The target is the DUF7294 domain-containing protein from Eurybiavirus.

Target sequence: MLSLYNVLSILLMFYDEQETLEKVIVDIPSRTFTIVSDKGDTKKISCNPDQFMRVLEVVREMVPVTDVSYV

Starting nanobody, numbered sequentially along the chain: QVQLQESGGGLVQAGGSLRLSCVASGRTISDLISVWFRQAPGKERKFVAAIQDTRTMYAESVKGRFTISRDNAKNTVHLQMNSLKPEDTAVYYCHSPDRYTDGEYWGKGTQVTVSS

Folding the sequences together gives this model.
């Protein structure tokens, strides 16, 4: 089980000067986020139900709606 | 075991500035991810800004106006809020998730009111 700390740490990594966040793919049934950078790097994050809702809230607030997709 | 205490809120006119502070105790802020959330009356709590080490991120509605920073010597996180708008009126909460557990730490909040 991934912690909320780890998910936030991964999201913050994409605000590093070397890479920028391109999109976040949200899979609600599996509670999984796939985070894609402008350089093609991806990270896949699975969450428990409580963590998923909190991370989703942050993603919706910080990521432009055009860069979030649902599967 | 970790306590967070916000301060610096108040009443300010639109276009004005405020600086919020969040003092941590029980743990060094360099070991934390620090997050600001805000909640307007009758609305859901919303993300504002986060900081880990030198990395920062901001909600789109505050980019360019708010700056999150930290002072490790004082174990304090700051939110500098410039060009304030009535839409920024909310209770602002300092938050940090626990690194090793599912736990979270929250401050009690500080009220910011922006009048037109």
């Amino acid at each position: 089980m991934l912690s909320l700390y780890n998910v936030l740490s991964i999201l913050l990594m994409f605000y590093d000067e070397q890479e920028t966040l391109e999109k976040v793919i949200v899979d609600i049934p599996s509670r999984t986020f796939t985070i894609v950078s402008d350089k093609g790097d991806t990270k896949k994050i699975s969450c428990n139900p409580d963590q998923f809702m909190r991370v989703l809230e942050v993603v919706r607030e910080m990521v432009p709606v055009t860069d979030v997709s649902y599967v | 075991q970790v306590q967070l205490q916000e301060s610096g809120g108040g009443l300010v006119q639109a276009g004005g500035s405020l600086r919020l502070s969040c003092v941590a105790s029980g743990r060094t802020i360099s070991d934390l991810i620090s997050v600001w959330f805000r909640q307007a009356p009758g609305k859901e709590r919303k993300f504002v800004a986060a900081i880990q080490d030198t990395r920062t991120m901001y909600a789109e509605s505050v980019k360019g106006r708010f700056t999150i920073s930290r002072d490790n010597a004082k174990n304090t996180v700051h939110l500098q809020m410039n060009s304030l708008k009535p839409e920024d009126t909310a209770v602002y909460y300092c938050h940090s998730p626990d690194r090793y557990t599912d736990g979270e730490y929250w401050g009690k909040g500080t009220q910011v009111t922006v009048s037109s």

All structures and binding effects described here come from computation, and none has been measured.

## Mutant 1: D31G/R55K

D31G/R55K is predicted to weaken binding relative to the starting design, which serves as the template. In the template, D31 in CDR1 grazes the target's Y5, and R55 in CDR2 lies against the target's M13. The mutant cannot be placed reliably on the target. Glycine may loosen CDR1, and lysine lacks arginine's flat guanidinium group, but the two effects cannot be separated. Neither mutation is kept.

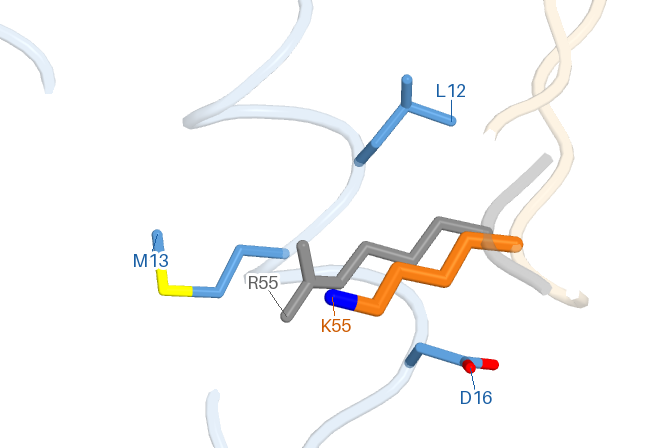
R55K near target L12, M13 and D16, with the old side chain in gray, the new one in orange and target residues in blue. Only one of the repeated predictions is pictured each time, with dashes for its possible hydrogen bonds; the text goes by what most predictions agree on, which may be fewer bonds.

## Mutant 2: M57S

M57S in CDR2 gives a large predicted gain and becomes the template. Methionine rests against target L12, Y15 and M62, whereas serine only brushes L12 and Y15, so the benefit probably arises elsewhere.

The nanobody's framework becomes more involved: E44 forms a salt bridge with target R60, and F47 meets target Y15 and makes a backbone-to-backbone hydrogen bond with target E61. In exchange, binder I33 leaves target L12, and binder Q52 loses its hydrogen bond to target Y5 and its packing against S9. Removing methionine may let the framework settle more closely onto the target.

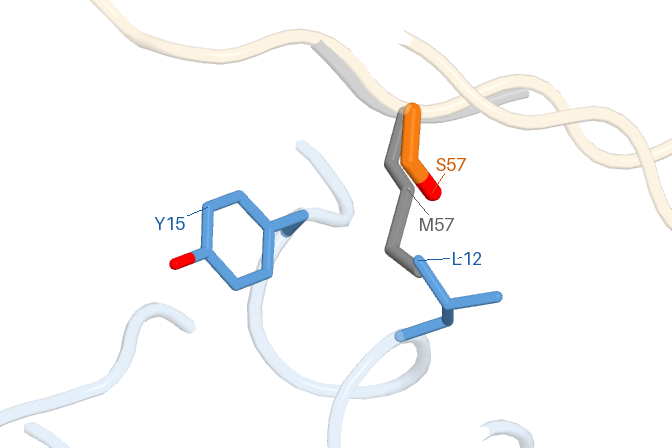
M57S beside target L12 and Y15, with the old binder superimposed on the new pose.

## Mutant 3: P97Y

With P97Y, the modelled interaction gets much weaker. This CDR3 proline nestles against L4, Y5 and L8 on a target helix, and the tyrosine mutant has no dependable pose. A compact ring that also restrains the loop seems to suit this spot better than a large aromatic one. P97 stays.

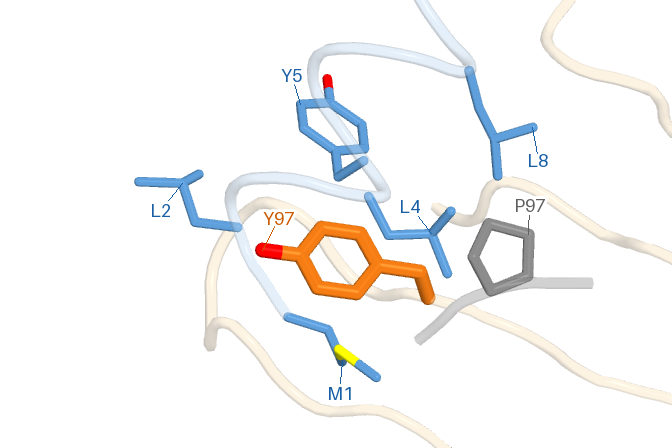
P97Y with target M1, L2, L4, Y5 and L8.

## Mutant 4: Q52L/R55K

The CDR2 pair Q52L/R55K is predicted to be strongly deleterious. Binder Q52 hydrogen-bonds to target S9; leucine cannot, and it only skims Y5, S9 and L12. Binder R55 now has a salt bridge with target D16, which lysine preserves. The visible change is therefore a lost polar contact with little packing in return, although R55K may share the blame. Both are dropped.

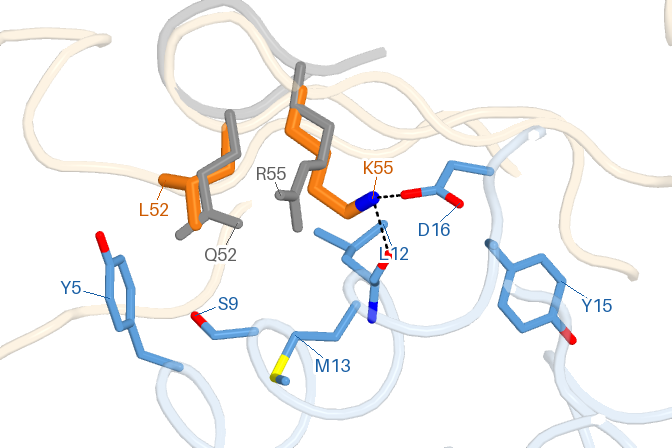
Q52L/R55K among target Y5, S9, L12, M13, Y15 and D16.

## Mutant 5: Y58F/R99F

Y58F/R99F brings a large predicted loss and is set aside. In CDR2, position 58 gives up its light touch on target Y15. In CDR3, F99 lies against target Y5, as arginine does.

Elsewhere, binder Q52 regains its hydrogen bond to target Y5, R55 meets target M13, and D102 forms a hydrogen bond involving the backbone with target R54. However, the framework loses the E44 bridge to target R60 and the F47 contact with target Y15. That trade may be the cost, though it cannot be assigned to either mutation.

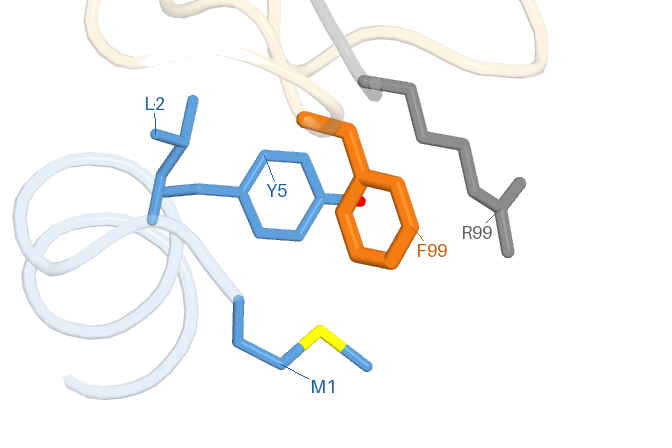
R99F next to target M1, L2 and Y5.

## Mutant 6: Y58N/P97H

For Y58N/P97H, the predicted effect is negative. N58 brushes target Y15 much as tyrosine does, while H97 keeps target L4 and L8 but loses Y5. New contacts from binder I33, Q52 and D102 to target L12, Y5 and S3, respectively, do not compensate. The result fits a preference for proline at 97, although Y58N may contribute. The template is unchanged.

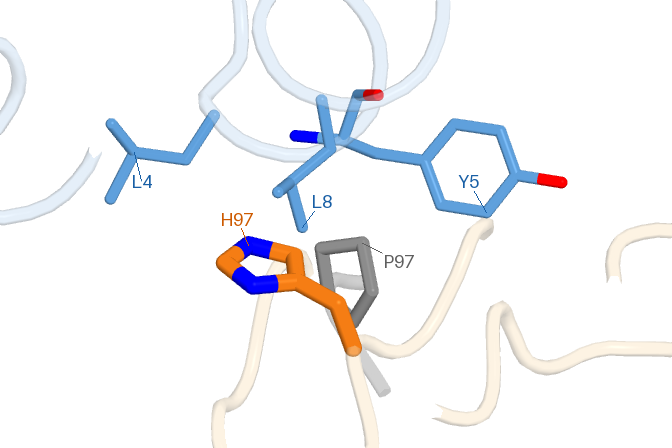
P97H with target L4, Y5 and L8.

## Mutant 7: E104K

E104K is predicted to weaken binding sharply. In CDR3, E104 leans on target L4 and forms a salt bridge with target R54. With lysine there, the complex cannot be modelled with confidence. The likely cause is charge reversal, which would turn attraction to R54 into repulsion. Glutamate is retained.

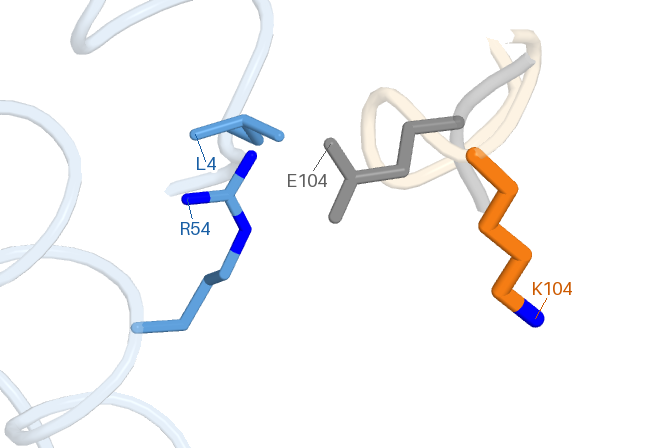
E104K near target L4 and R54, with the mutant superimposed on the template's pose.

## Mutant 8: D102W

The modelled interaction gets weaker with D102W in CDR3. Aspartate is only marginally in contact with target L2, S3 and Q51, while tryptophan presses against these and M1. Binder Q52 also regains its hydrogen bond to target Y5. Yet the framework again loses the links from E44 to target R60 and from F47 to target Y15. Extra contact at the target's N-terminus seems a poor exchange for them, and D102 stays.

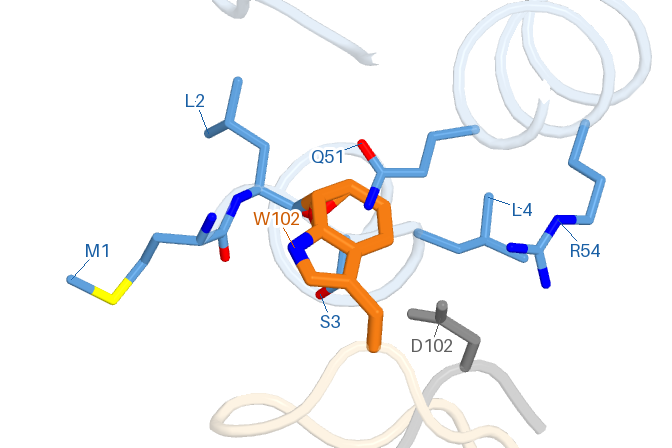
D102W with target M1, L2, S3, L4, Q51 and R54.

## Mutant 9: S57L/E104D

S57L/E104D is predicted to be highly deleterious and is discarded. The pose shifts, and L57 meets target L11 instead of L12 and Y15. D104 keeps the negative charge but makes no lasting contact, perhaps because it is too short to reach target R54.

Binder I33 and R55 gain packing against target L12, and R55 against D16. Meanwhile, framework F37 and R45 both lose target E61, and E44 loses target R60. Either mutation could be behind the shift.

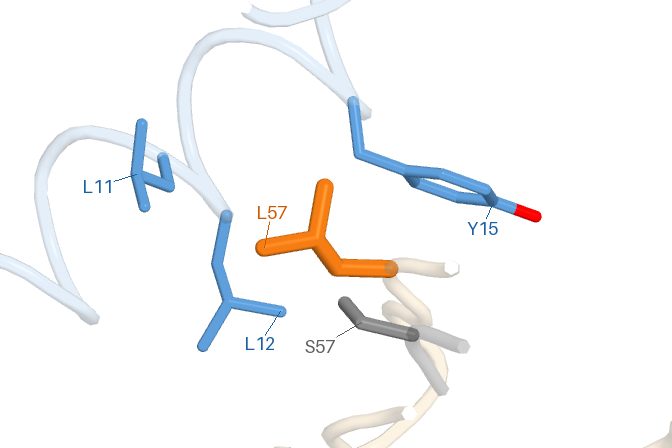
S57L with target L11, L12 and Y15.

## Mutant 10: I33W

A large predicted loss follows from I33W in CDR1. Isoleucine sits against target Y5 and S9, and the tryptophan mutant finds no convincing placement. The indole ring is probably too bulky for a position so close to the helix. The template keeps I33.

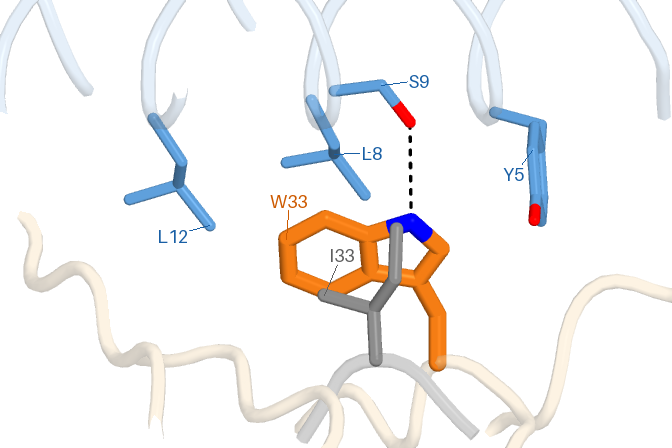
I33W facing target Y5, L8, S9 and L12.

## Mutant 11: T101S

T101S in CDR3 is predicted to be deleterious. Threonine grazes target S3 and serine grazes L2, which explains little. Farther away, binder R55 gains packing against target M13 and D16, while the salt bridge from E44 to target R60 disappears. That loss may matter, but its connection to a missing methyl group is unclear. T101 is kept.

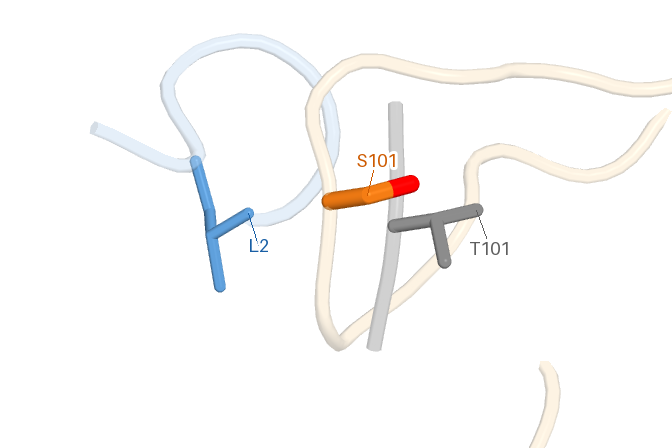
T101S beside target L2.

## Mutant 12: V35F

V35F in CDR1 is predicted to strengthen binding and is carried forward. Valine makes no consistent contact, whereas phenylalanine reaches target L8, L12 and M62. These helical residues form a hydrophobic patch, and the ring likely fills space over it that valine leaves empty. The gain comes despite the loss of binder Q52's hydrogen bond to target S9, so that bond appears dispensable in this setting.

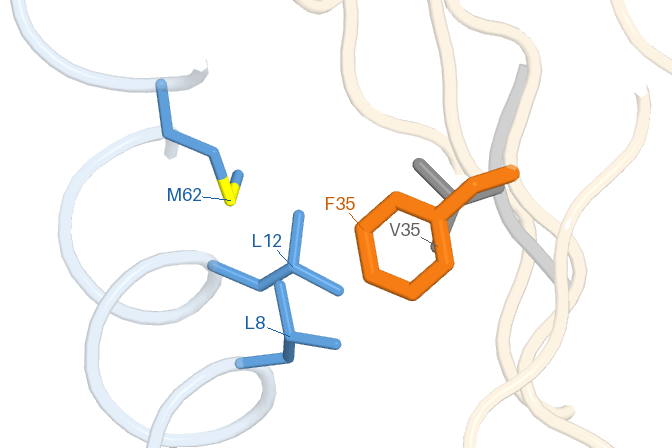
V35F with target L8, L12 and M62.

## Mutant 13: Y58D/D102Y

The predicted effect of Y58D/D102Y is strongly negative, and neither is adopted. In the template, Y58 lightly touches target Y15, and D102 skims target L2, S3, L4 and Q51. The mutant's pose is too uncertain to interpret. An aromatic at 102 again accompanies a loss, but the new charge at 58 could equally be responsible.

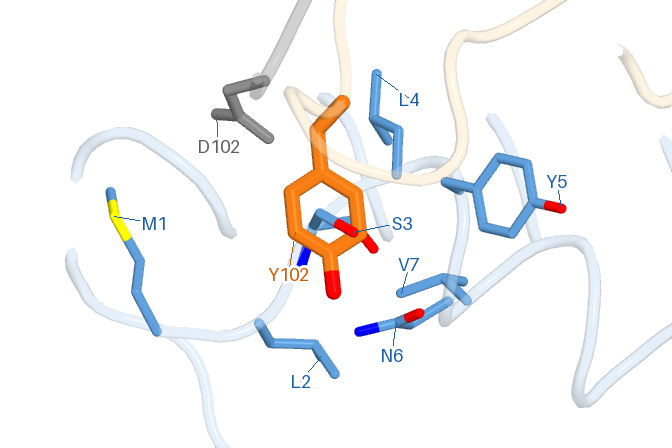
D102Y near target M1, L2, S3, L4, Y5, N6 and V7, with the mutant superimposed on the template's pose.

## Mutant 14: I29V/S57Y

I29V/S57Y is predicted to be beneficial, and both mutations enter the template. Position 29 in CDR1 has no persistent target contact with either residue. S57 by now rests against target Y15, and tyrosine extends that contact to L12 and D16. A ring with a polar tip plausibly suits this boundary between hydrophobic and charged surface. The contacts point to Y57, though this pair alone cannot exclude a contribution from V29.

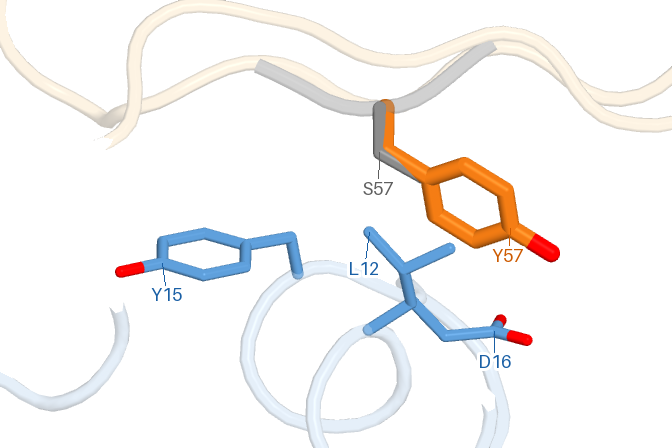
S57Y with target L12, Y15 and D16.

## Mutant 15: I33T/F35I

I33T/F35I in CDR1 makes the modelled interaction far weaker. T33 maintains the contact with target Y5, but I35 reaches only L8, giving up L12 and M62. This agrees with the idea that position 35 needs phenylalanine's reach, although the more polar residue at 33 may also cost something. I33 and F35 remain.

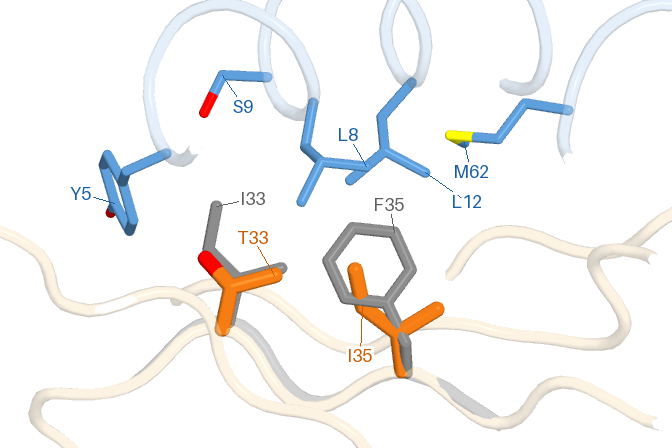
I33T/F35I with target Y5, L8, S9, L12 and M62.

## Mutant 16: Y57T

Y57T gives a predicted loss. Threonine still contacts target L12 and Y15 but falls short of D16. Because nothing else is mutated, this shows that tyrosine itself contributes in the model, probably through its broader surface and longer reach. Y57 stays.

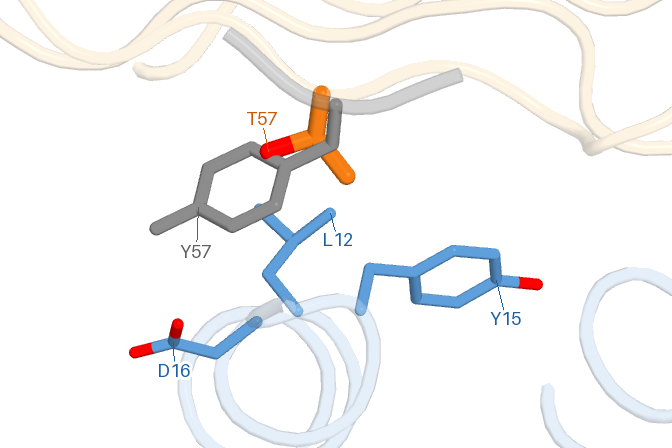
Y57T with target L12, Y15 and D16.

## Mutant 17: Y57L

Y57L is predicted to weaken binding greatly and is not kept. Tyrosine spans target L12, Y15 and D16, while the leucine mutant yields no trustworthy pose. Leucine also features in the shifted S57L/E104D complex, which suggests that hydrophobicity alone does not satisfy this site.

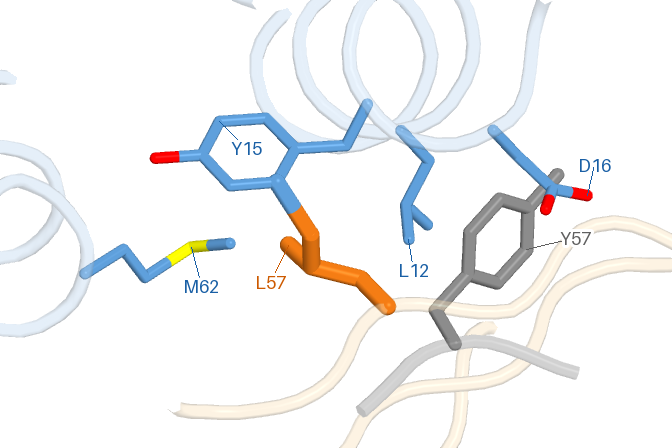
Y57L with target L12, Y15, D16 and M62.

## Mutant 18: Y57M

Y57M, which restores the starting residue, has a strongly negative predicted effect, so tyrosine is retained. Methionine contacts target L12 and Y15 and misses D16. Threonine has the same partners at a smaller cost, so these contacts do not explain the size of the loss. Serine, threonine and tyrosine all carry a hydroxyl, and the site may prefer some polarity, although no specific hydrogen bond is evident.

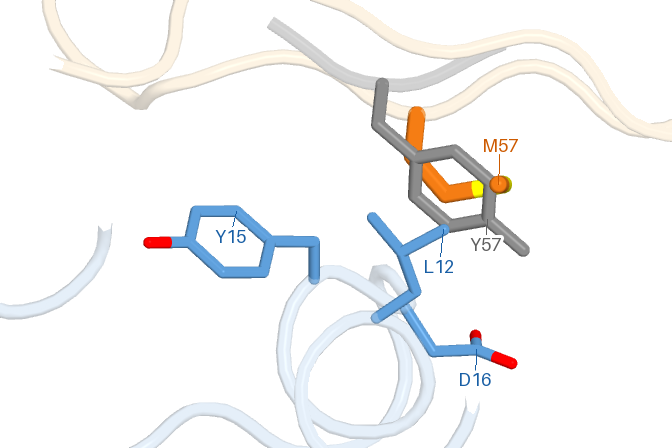
Y57M with target L12, Y15 and D16.

## The resulting design

The best design is mutant 14, which differs from the start by I29V/V35F/M57Y. It is predicted to bind much more strongly than the starting nanobody, and its interface is modelled with confidence.

Its sequence is: QVQLQESGGGLVQAGGSLRLSCVASGRTVSDLISFWFRQAPGKERKFVAAIQDTRTYYAESVKGRFTISRDNAKNTVHLQMNSLKPEDTAVYYCHSPDRYTDGEYWGKGTQVTVSS

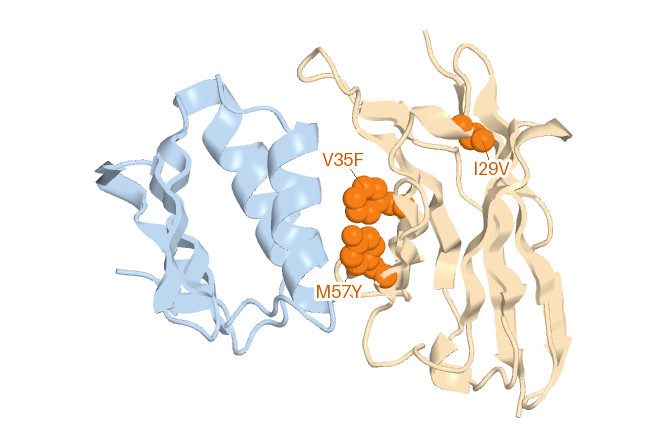
The whole final complex, with the target in pale blue, the binder in pale orange and side chains that differ from the start as orange spheres.

## What this target wants

The predictions favor aromatic side chains over the target's helical patch of L8, L12, Y15 and M62. Binder F35 covers L8, L12 and M62, framework F47 covers L12, Y15 and M62, and Y57 spans L12, Y15 and D16. Binder A50 adds contact with target L12, and F37 with target E61 and M62.

Around target L4, Y5 and L8, the predictions favor the existing fit. Binder I33 and P97 appear to need compact nonpolar side chains, while R99 lies against Y5 and hydrogen-bonds to it.

Complementary charges surround this core. Position 104 favors glutamate, facing target R54. In the framework, E44 pairs with target R60, R45 with target E57 and E61, and K63 with target E17, although R45 also sits near the like-charged target R54. Binder K46 and F47 hydrogen-bond to the backbone of target R60 and E61, respectively. These framework residues are untested by mutation, but the E44 bridge appears with a large predicted gain and vanishes in several predicted losses.

The predictions argue against tryptophan at 33 or 102, tyrosine at 97, lysine at 104, and leucine or methionine at 57. They favor adding bulk where it reaches uncovered hydrophobic surface and leaves the framework's contacts intact.